The target was the E3 ubiquitin-protein ligase XB3 from Multicrustacea, possibly a single domain of it.

Target sequence: MSSEDSDEFPGRLLHQAALWDNAELLEDLLASEEIAHIGSRDSWGRTPLHAAATTYSSRCLRVLLHDLTTLLDVTGPWVSFVPADPDVPCGPRGEYRTALHLAAEHGHLDNVRLLLESGADLLLKDHCGLTAMDLAERGDHADCMQLLRETAVFLCVSPPTFHEFVRL

Starting minibinder sequence: SREFMAKVFMGMAAKLLEKVQADVKENGRPDPRHSNLFNMNYYIGKALMRDPELAVRLYQEYKSGKKSAEEVARILAEALR

Predicted starting complex, target first:
């Protein structure tokens, strides 16, 4: 057992379920008292959300983020719920990267899409001043770059022409 | 796609709902700045699937400063009734 693996922290089971891409186990743990540890951090300051963002499958990420569109439509805006915050950064050893940074760096398009659909802020910068778009570009992940660019145009830059919005 | 962008706006609304709930816990009532933004993002998300031309126009007017978030939400709420 390695001390570098940080195997003595409260949320280790949630992290391991996410890293193992075991969505059923993760759901079971979140239905138990382990949900109190959903924001727990390993020695790099990573939460289970960060762990899920680095895997090629979006199954655990989807569990952690919930389908907010369906929830808001059924329960209305005043119902309390506790989804993972998509913008929580890693700690200093993780360069303050968000889940969106990690998904973009790894080129996981489905994870990038899901994080954006959960309201992730695509403008947040890591320790080096890089956005998720910058990391996707550095990794040459053209599909992630395109999705991030299209989203940024819609949300953050000078208003595009009506024709540009219709094409989106 | 319009469906994807609608989900993006609904996700941003959900994050603002957390802020509104925190306002109520701390101060006993919502902060209008958070609740007005919540309502705007919520209604833009709903409108993108039903009247995307109106949704896009009103969002552009908000981003340019021509309309407040409260005005955009009110107009969309009425239009979607």
């Amino acid at each position: 057992m390695s001390s570098e693996d940080s195997d003595e922290f409260p949320g280790r089971l949630l992290h391991q379920a996410a890293l193992w891409d075991n969505a059923e186990l993760l759901e079971d743990l979140l239905a138990s008292e382990e949900i109190a540890h959903i924001g727990s951090r390993d020695s790099w300051g990573r939460t289970p959300l960060h762990a899920a963002a680095t895997t090629y499958s979006s199954r655990c990420l989807r569990v952690l983020l919930h389908d907010l569109t369906t929830l808001l439509d059924v329960t209305g805006p005043w119902v309390s719920f506790v989804p993972a915050d998509p913008d929580v950064p890693c700690g200093p050893r993780g360069e303050y990267r968000t889940a969106l940074h990690l998904a973009a760096e790894h080129g996981h398009l489905d994870n990038v899409r899901l994080l954006l659909e959960s309201g992730a802020d695509l403008l947040l910068k890591d320790h080096c001043g890089l956005t998720a778009m910058d990391l996707a570009e550095r990794g040459d992940h053209a599909d992630c770059m395109q999705l991030l660019r299209e989203t940024a145009v819609f949300l953050c830059v000078s208003p595009p022409t009506f024709h540009e919005f219709v094409r989106l | 796609s319009r469906e994807f962008m609608a989900k993006v706006f609904m996700g941003m609304a959900a994050k603002l709902l957390e802020k509104v709930q925190a306002d109520v816990k701390e101060n006993g009532r919502p902060d209008p700045r958070h609740s007005n933004l919540f309502n705007m993002n919520y209604y833009i998300g709903k409108a993108l699937m039903r009247d995307p031309e109106l949704a896009v126009r009103l969002y552009q007017e908000y981003k340019s400063g021509k309309k407040s978030a409260e005005e955009v939400a009110r107009i969309l709420a009425e239009a979607l009734r």

All structures and binding effects described here were computed, and none were measured.

The M5F variant was predicted to bind the target better than the starting design. In the binder's first helix, Met5 had rested against target Phe154 and Leu155. Phe5 kept the contact with Phe154 and, in place of Leu155, reached Thr151 and Leu168. The broad, rigid ring probably filled this largely nonpolar patch better than the flexible methionine. The variant became the parent sequence, the best design so far and the basis for further mutations.

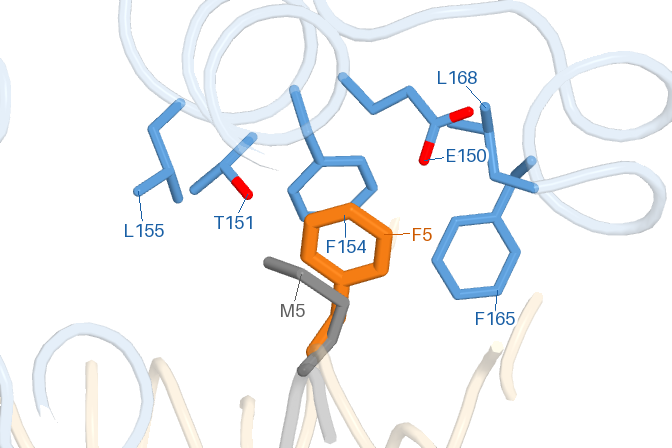
M5F near target Thr151, Phe154, Leu155 and Leu168, with the old side chain gray, the new one orange and target residues blue. These views use one predicted model apiece and draw its polar contacts as dashes; the discussion ignores those that don't recur across predictions.

For K63M, the computed outcome was binding on par with the parent sequence. Lys63, in the binder's third helix, had only grazed target Leu155, Cys156 and Val157, whereas Met63 settled against Cys156. This small nonpolar contact brought no evident benefit, and the mutation was not kept.

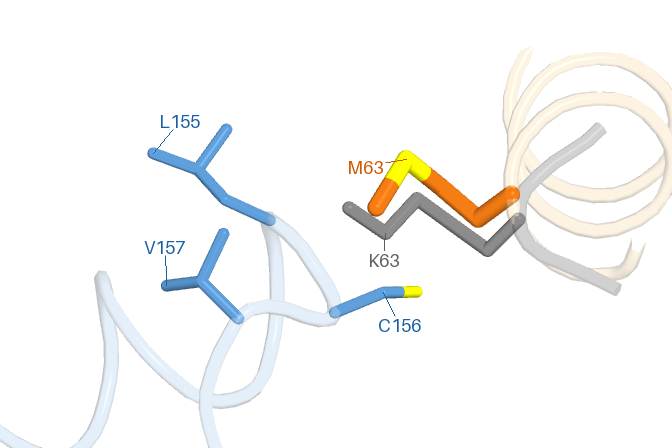
K63M beside target Leu155, Cys156 and Val157.

Introducing M10K+Q60D into the binder decreased its predicted affinity. Position 10, in the first helix, had no stable target contact as either methionine or lysine in this comparison. In the third helix, Gln60 had brushed target Pro160, while Asp60 lay against Pro159, and binder Lys63 gained a hydrogen bond to the backbone of target Phe154. These added contacts did not explain the decline. Either new charge may have been poorly suited to nonpolar surroundings, and neither mutation was retained.

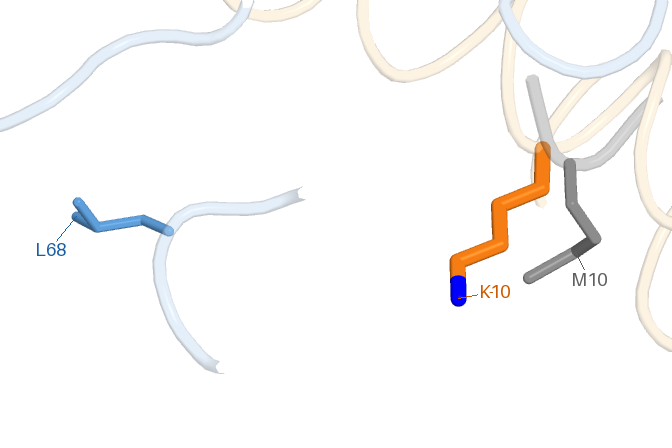
M10K, shown with target Leu68.

Against the target, the Y42F+L48P variant was predicted to perform far worse than the parent sequence. Both mutations lay in the binder's second helix. Phe42 made a firmer contact with target Leu72 than Tyr42 had, and neither Leu48 nor Pro48 touched the target consistently, so the contacts offered no explanation. Proline lacks the backbone amide hydrogen that a helix needs and may have distorted the fold, although its effect was not isolated. The pair was discarded.

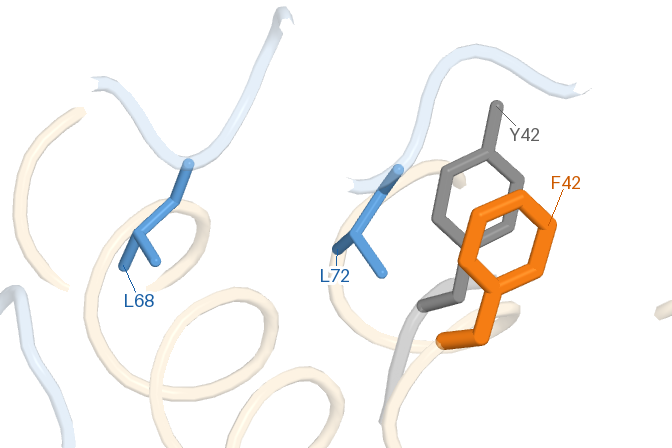
Y42F near target Leu68 and Leu72.

The G11A+L48P variant was predicted to bind far more weakly than the parent sequence, and it could not be placed on the target reliably. Gly11, in the binder's first helix, had lightly touched target Glu117, Ser118 and Gly119, where even an added methyl group might cause crowding. However, the proline shared with the previous variant could have accounted for the loss by itself. Neither mutation was carried forward.

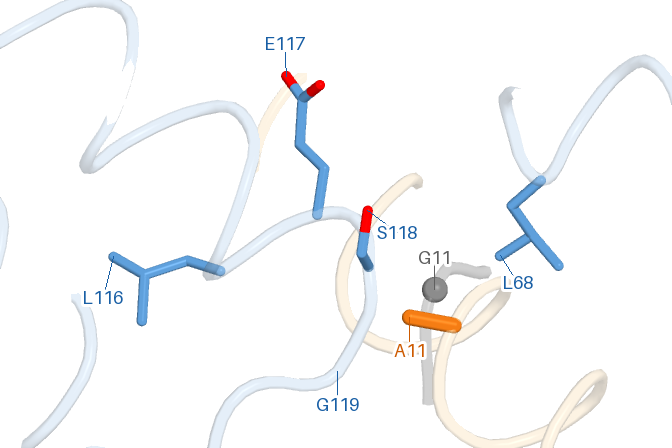
G11A facing target Leu68 and the stretch from Leu116 to Gly119.

For F4R+K15F, the computed outcome was much looser binding, with no dependable arrangement of the complex. Both mutations replaced well-connected residues of the binder's first helix. Phe4 had nestled among target Arg113, Leu116, Glu117 and Leu147. Lys15 had lain against target Pro86 and Gly119, forming a salt bridge with Asp87 and a hydrogen bond to the Gly119 backbone. Arginine brought a charge to the site of an aromatic ring, while phenylalanine could make neither of the lysine's polar interactions. Either change could have been responsible, and both were dropped.

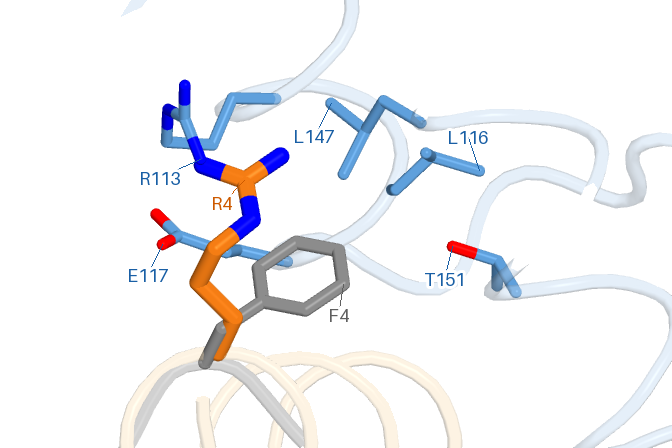
F4R overlaid on the parent pose, with target Arg113, Leu116, Glu117, Leu147 and Thr151.

Introducing K15E+E53S sharply decreased the binder's predicted affinity and left its position on the target uncertain. Glu53, in the binder's third helix, had made no lasting target contact. The charge reversal at position 15 was therefore the more plausible cause, since glutamate would be expected to repel target Asp87 and could not donate a hydrogen bond to the Gly119 backbone. The parent sequence was unchanged.

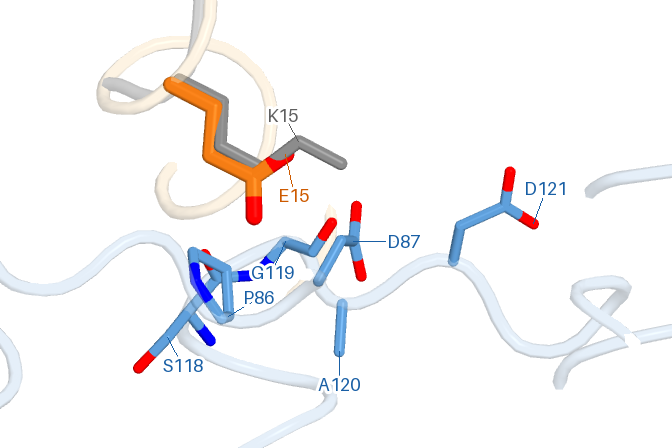
K15E overlaid on the parent pose, with target Pro86, Asp87 and Ser118 to Asp121.

Against the target, the F38A+E53M variant was predicted to perform about as well as the parent sequence. In the binder's second helix, alanine gave up the faint contact between Phe38 and target Leu72. In the third, Met53 reached target Phe165, which glutamate had not done. Binder Tyr59 also gained a contact with target Phe154, and binder Lys63 a hydrogen bond to the backbone of target Leu155. The effects may have been small or may have offset each other, and the mutations were not adopted.

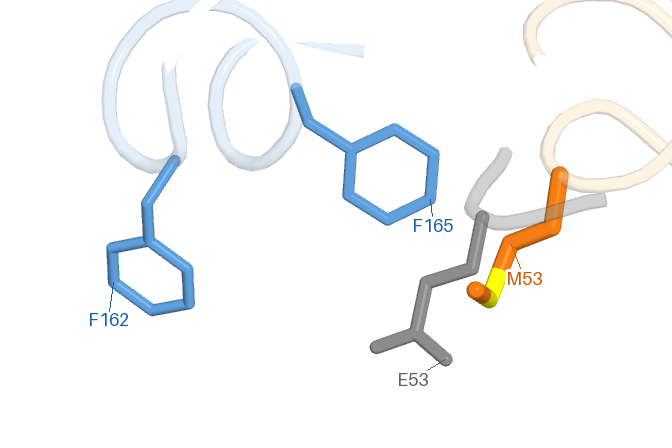
E53M beside target Phe162 and Phe165.

The R2H variant was predicted to bind the target about as well as the parent sequence. Near the start of the binder's first helix, neither arginine nor histidine held a persistent target contact, which probably explained the tolerance. Arg2 was retained.

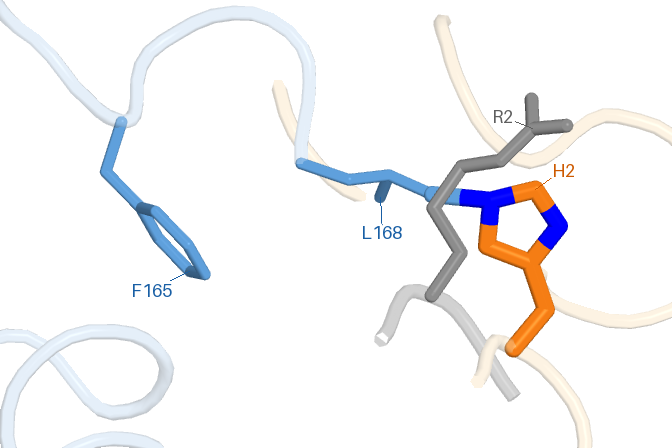
R2H near target Phe165 and Leu168.

For K15I, the computed outcome was far looser binding than that of the parent sequence. Ile15 still touched target Pro86 and Gly119, but the salt bridge to Asp87 and the hydrogen bond to the Gly119 backbone disappeared, and the binder shifted on the target. This single mutation suggested that nonpolar contact was insufficient here and that these loops favored a positively charged hydrogen-bond donor. Lys15 was kept.

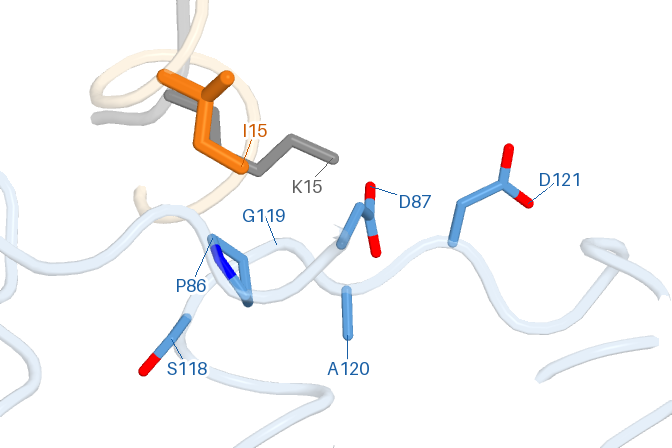
K15I among target Pro86, Asp87 and Ser118 to Asp121.

Introducing Q21K+Q60A into the binder increased its predicted affinity. Position 21, in the first helix, had no consistent target contact in either the parent sequence or the variant. Ala60 sat against target Pro159, replacing the glancing contact of Gln60 with Pro160. Nearby, binder Tyr59 gained a contact with target Phe154 as binder Val56 lost one, and binder Lys63 met Pro159 and hydrogen-bonded to the Leu155 backbone. Asp60 had also reached Pro159 in a less favorable variant, so that contact alone was unlikely to explain the gain. A small, uncharged, helix-favoring residue may have let the third helix sit more snugly, although a contribution from Lys21 could not be excluded. This variant became the parent sequence.

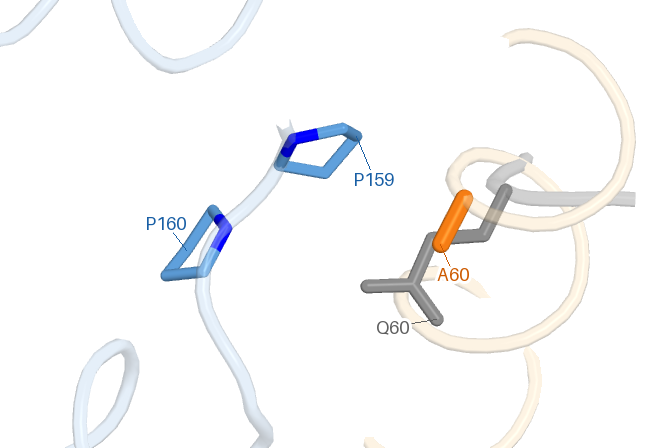
Q60A beside target Pro159 and Pro160.

Against the target, the M12A variant was predicted to perform far worse than the parent sequence. Met12, in the binder's first helix, had pressed against target Leu155, whereas Ala12 only skimmed Gly119. Binder Arg2 and Leu48 also lost contacts that they had by then formed with target Phe165, and binder Phe5 parted from target Leu168. Removing the long nonpolar side chain probably left a gap and loosened the neighboring interface, so Met12 was retained.

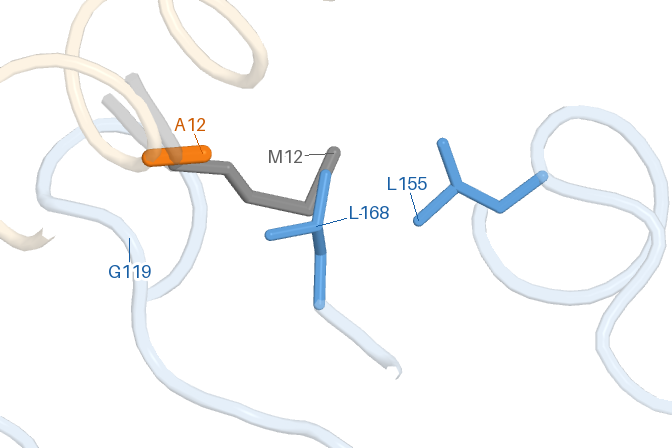
M12A with target Gly119, Leu155 and Leu168.

The F4M variant was predicted to bind the target less well than the parent sequence. Met4 preserved the contacts with target Glu117 and Leu147 but lost those with Arg113 and Leu116. The flat ring apparently covered this site more fully than a slender chain could, and Phe4 stayed.

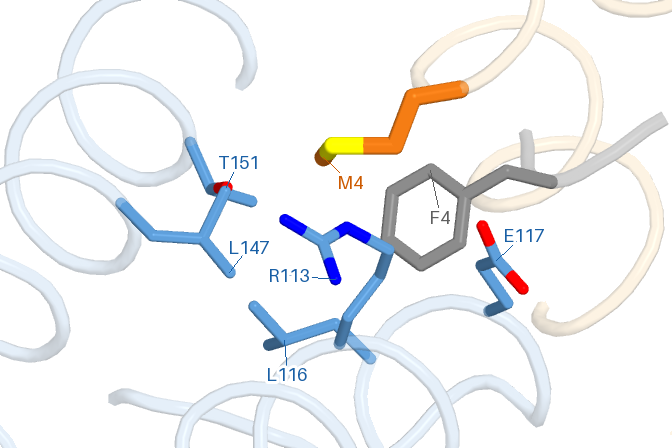
F4M among target Arg113, Leu116, Glu117, Leu147 and Thr151.

For E18L+A47G, the computed outcome was tighter binding than that of the parent sequence. Glu18, in the binder's first helix, had lacked a stable partner, while Leu18 packed against target Leu71. Position 47, in the second helix, stayed out of regular contact as either residue, and binder Val56 gained a contact with target Thr161. The new leucine pairing plausibly extended the hydrophobic interface, but the mutations were not tested separately. Both entered the parent sequence.

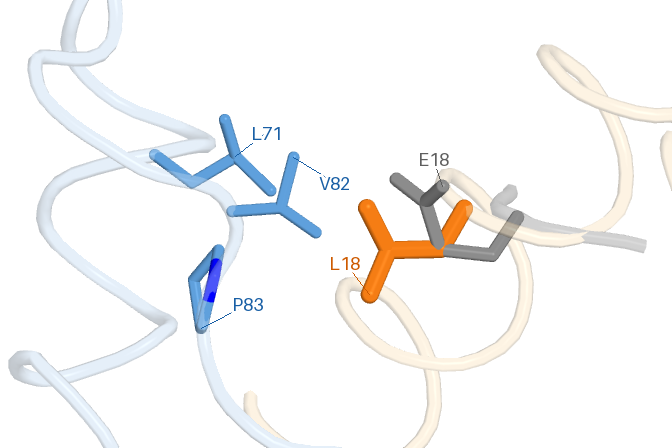
E18L near target Leu71, Val82 and Pro83.

Introducing A14K+L48A greatly decreased the binder's predicted affinity. Ala14, in the first helix, had fitted against target Leu68 and Leu72. Lys14 kept Leu68, exchanged Leu72 for Leu71 and Ser118, and hydrogen-bonded to the backbones of target Leu65 and His66. Binder Met10 also reached Leu68. On the other side of the interface, Ala48 lost the contact of Leu48 with target Phe165, binder Arg2 left Phe165 as well, and binder Phe5 lost target Thr151 and Leu168. The new hydrogen bonds apparently did not compensate for a bulky charge among leucines, the loss of Leu48, or both. The variant was set aside.

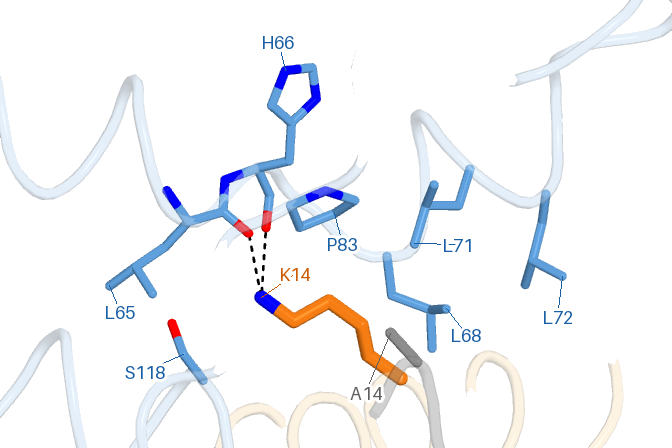
A14K with target Leu65, His66, Leu68, Leu71, Leu72, Pro83 and Ser118.

Against the target, the K15R+F38M variant was predicted to perform on par with the parent sequence. Arg15 kept the contacts with target Pro86 and Gly119 and added Leu68. It lacked the Asp87 salt bridge and hydrogen-bonded to the backbones of target Ala84 and Ser118 instead of Gly119. Met38 gave up the contact of Phe38 with target Leu72, which binder Ala13 now touched, and binder Met12 lost its contact with target Gly119. A positively charged donor thus seemed able to serve at position 15 without that particular salt bridge. The pair was not adopted.

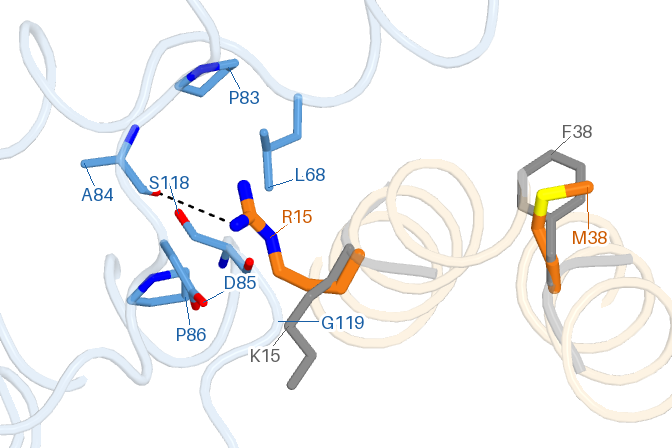
K15R and F38M, shown with target Leu68, Pro83 to Pro86, Ser118 and Gly119.

The best design overall carried M5F+E18L+Q21K+A47G+Q60A. It was predicted to bind far better than the starting design, and its interface was modelled with confidence.

Final sequence: SREFFAKVFMGMAAKLLLKVKADVKENGRPDPRHSNLFNMNYYIGKGLMRDPELAVRLYAEYKSGKKSAEEVARILAEALR

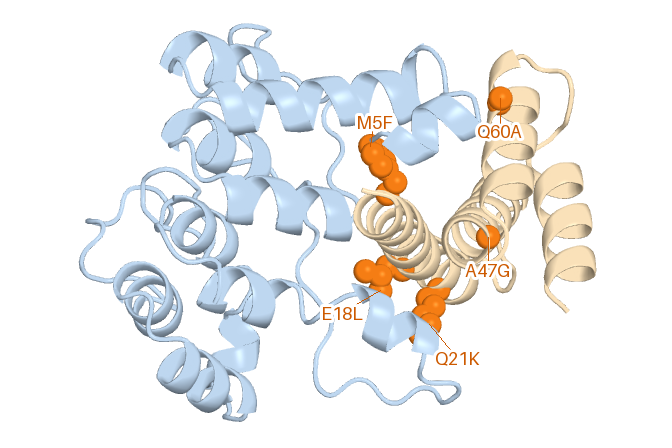
The final complex, with the target pale blue, the binder pale orange and the side chains that differ from the start as orange spheres.

Overall, the predictions favored a largely nonpolar interface led by the binder's first helix. They preferred aromatic rings at position 4, against target Arg113, Leu116, Glu117 and Leu147, and at position 5, against Thr151, Phe154, Phe165 and Leu168. They also favored a long hydrophobic side chain at position 12, against target Leu155, and lysine at position 15, between the loops bearing target Asp87 and Gly119, with arginine a possible substitute. Paired mutations gave more tentative support to Leu18 against target Leu71, Ala60 against Pro159, Leu48 against Phe165, and small residues at positions 11 and 14. The changes to avoid, by these predictions, were removing the positive charge at position 15, shrinking residue 4 or 12 and, less certainly, placing proline or alanine at position 48 or new charges beside the target's nonpolar patches.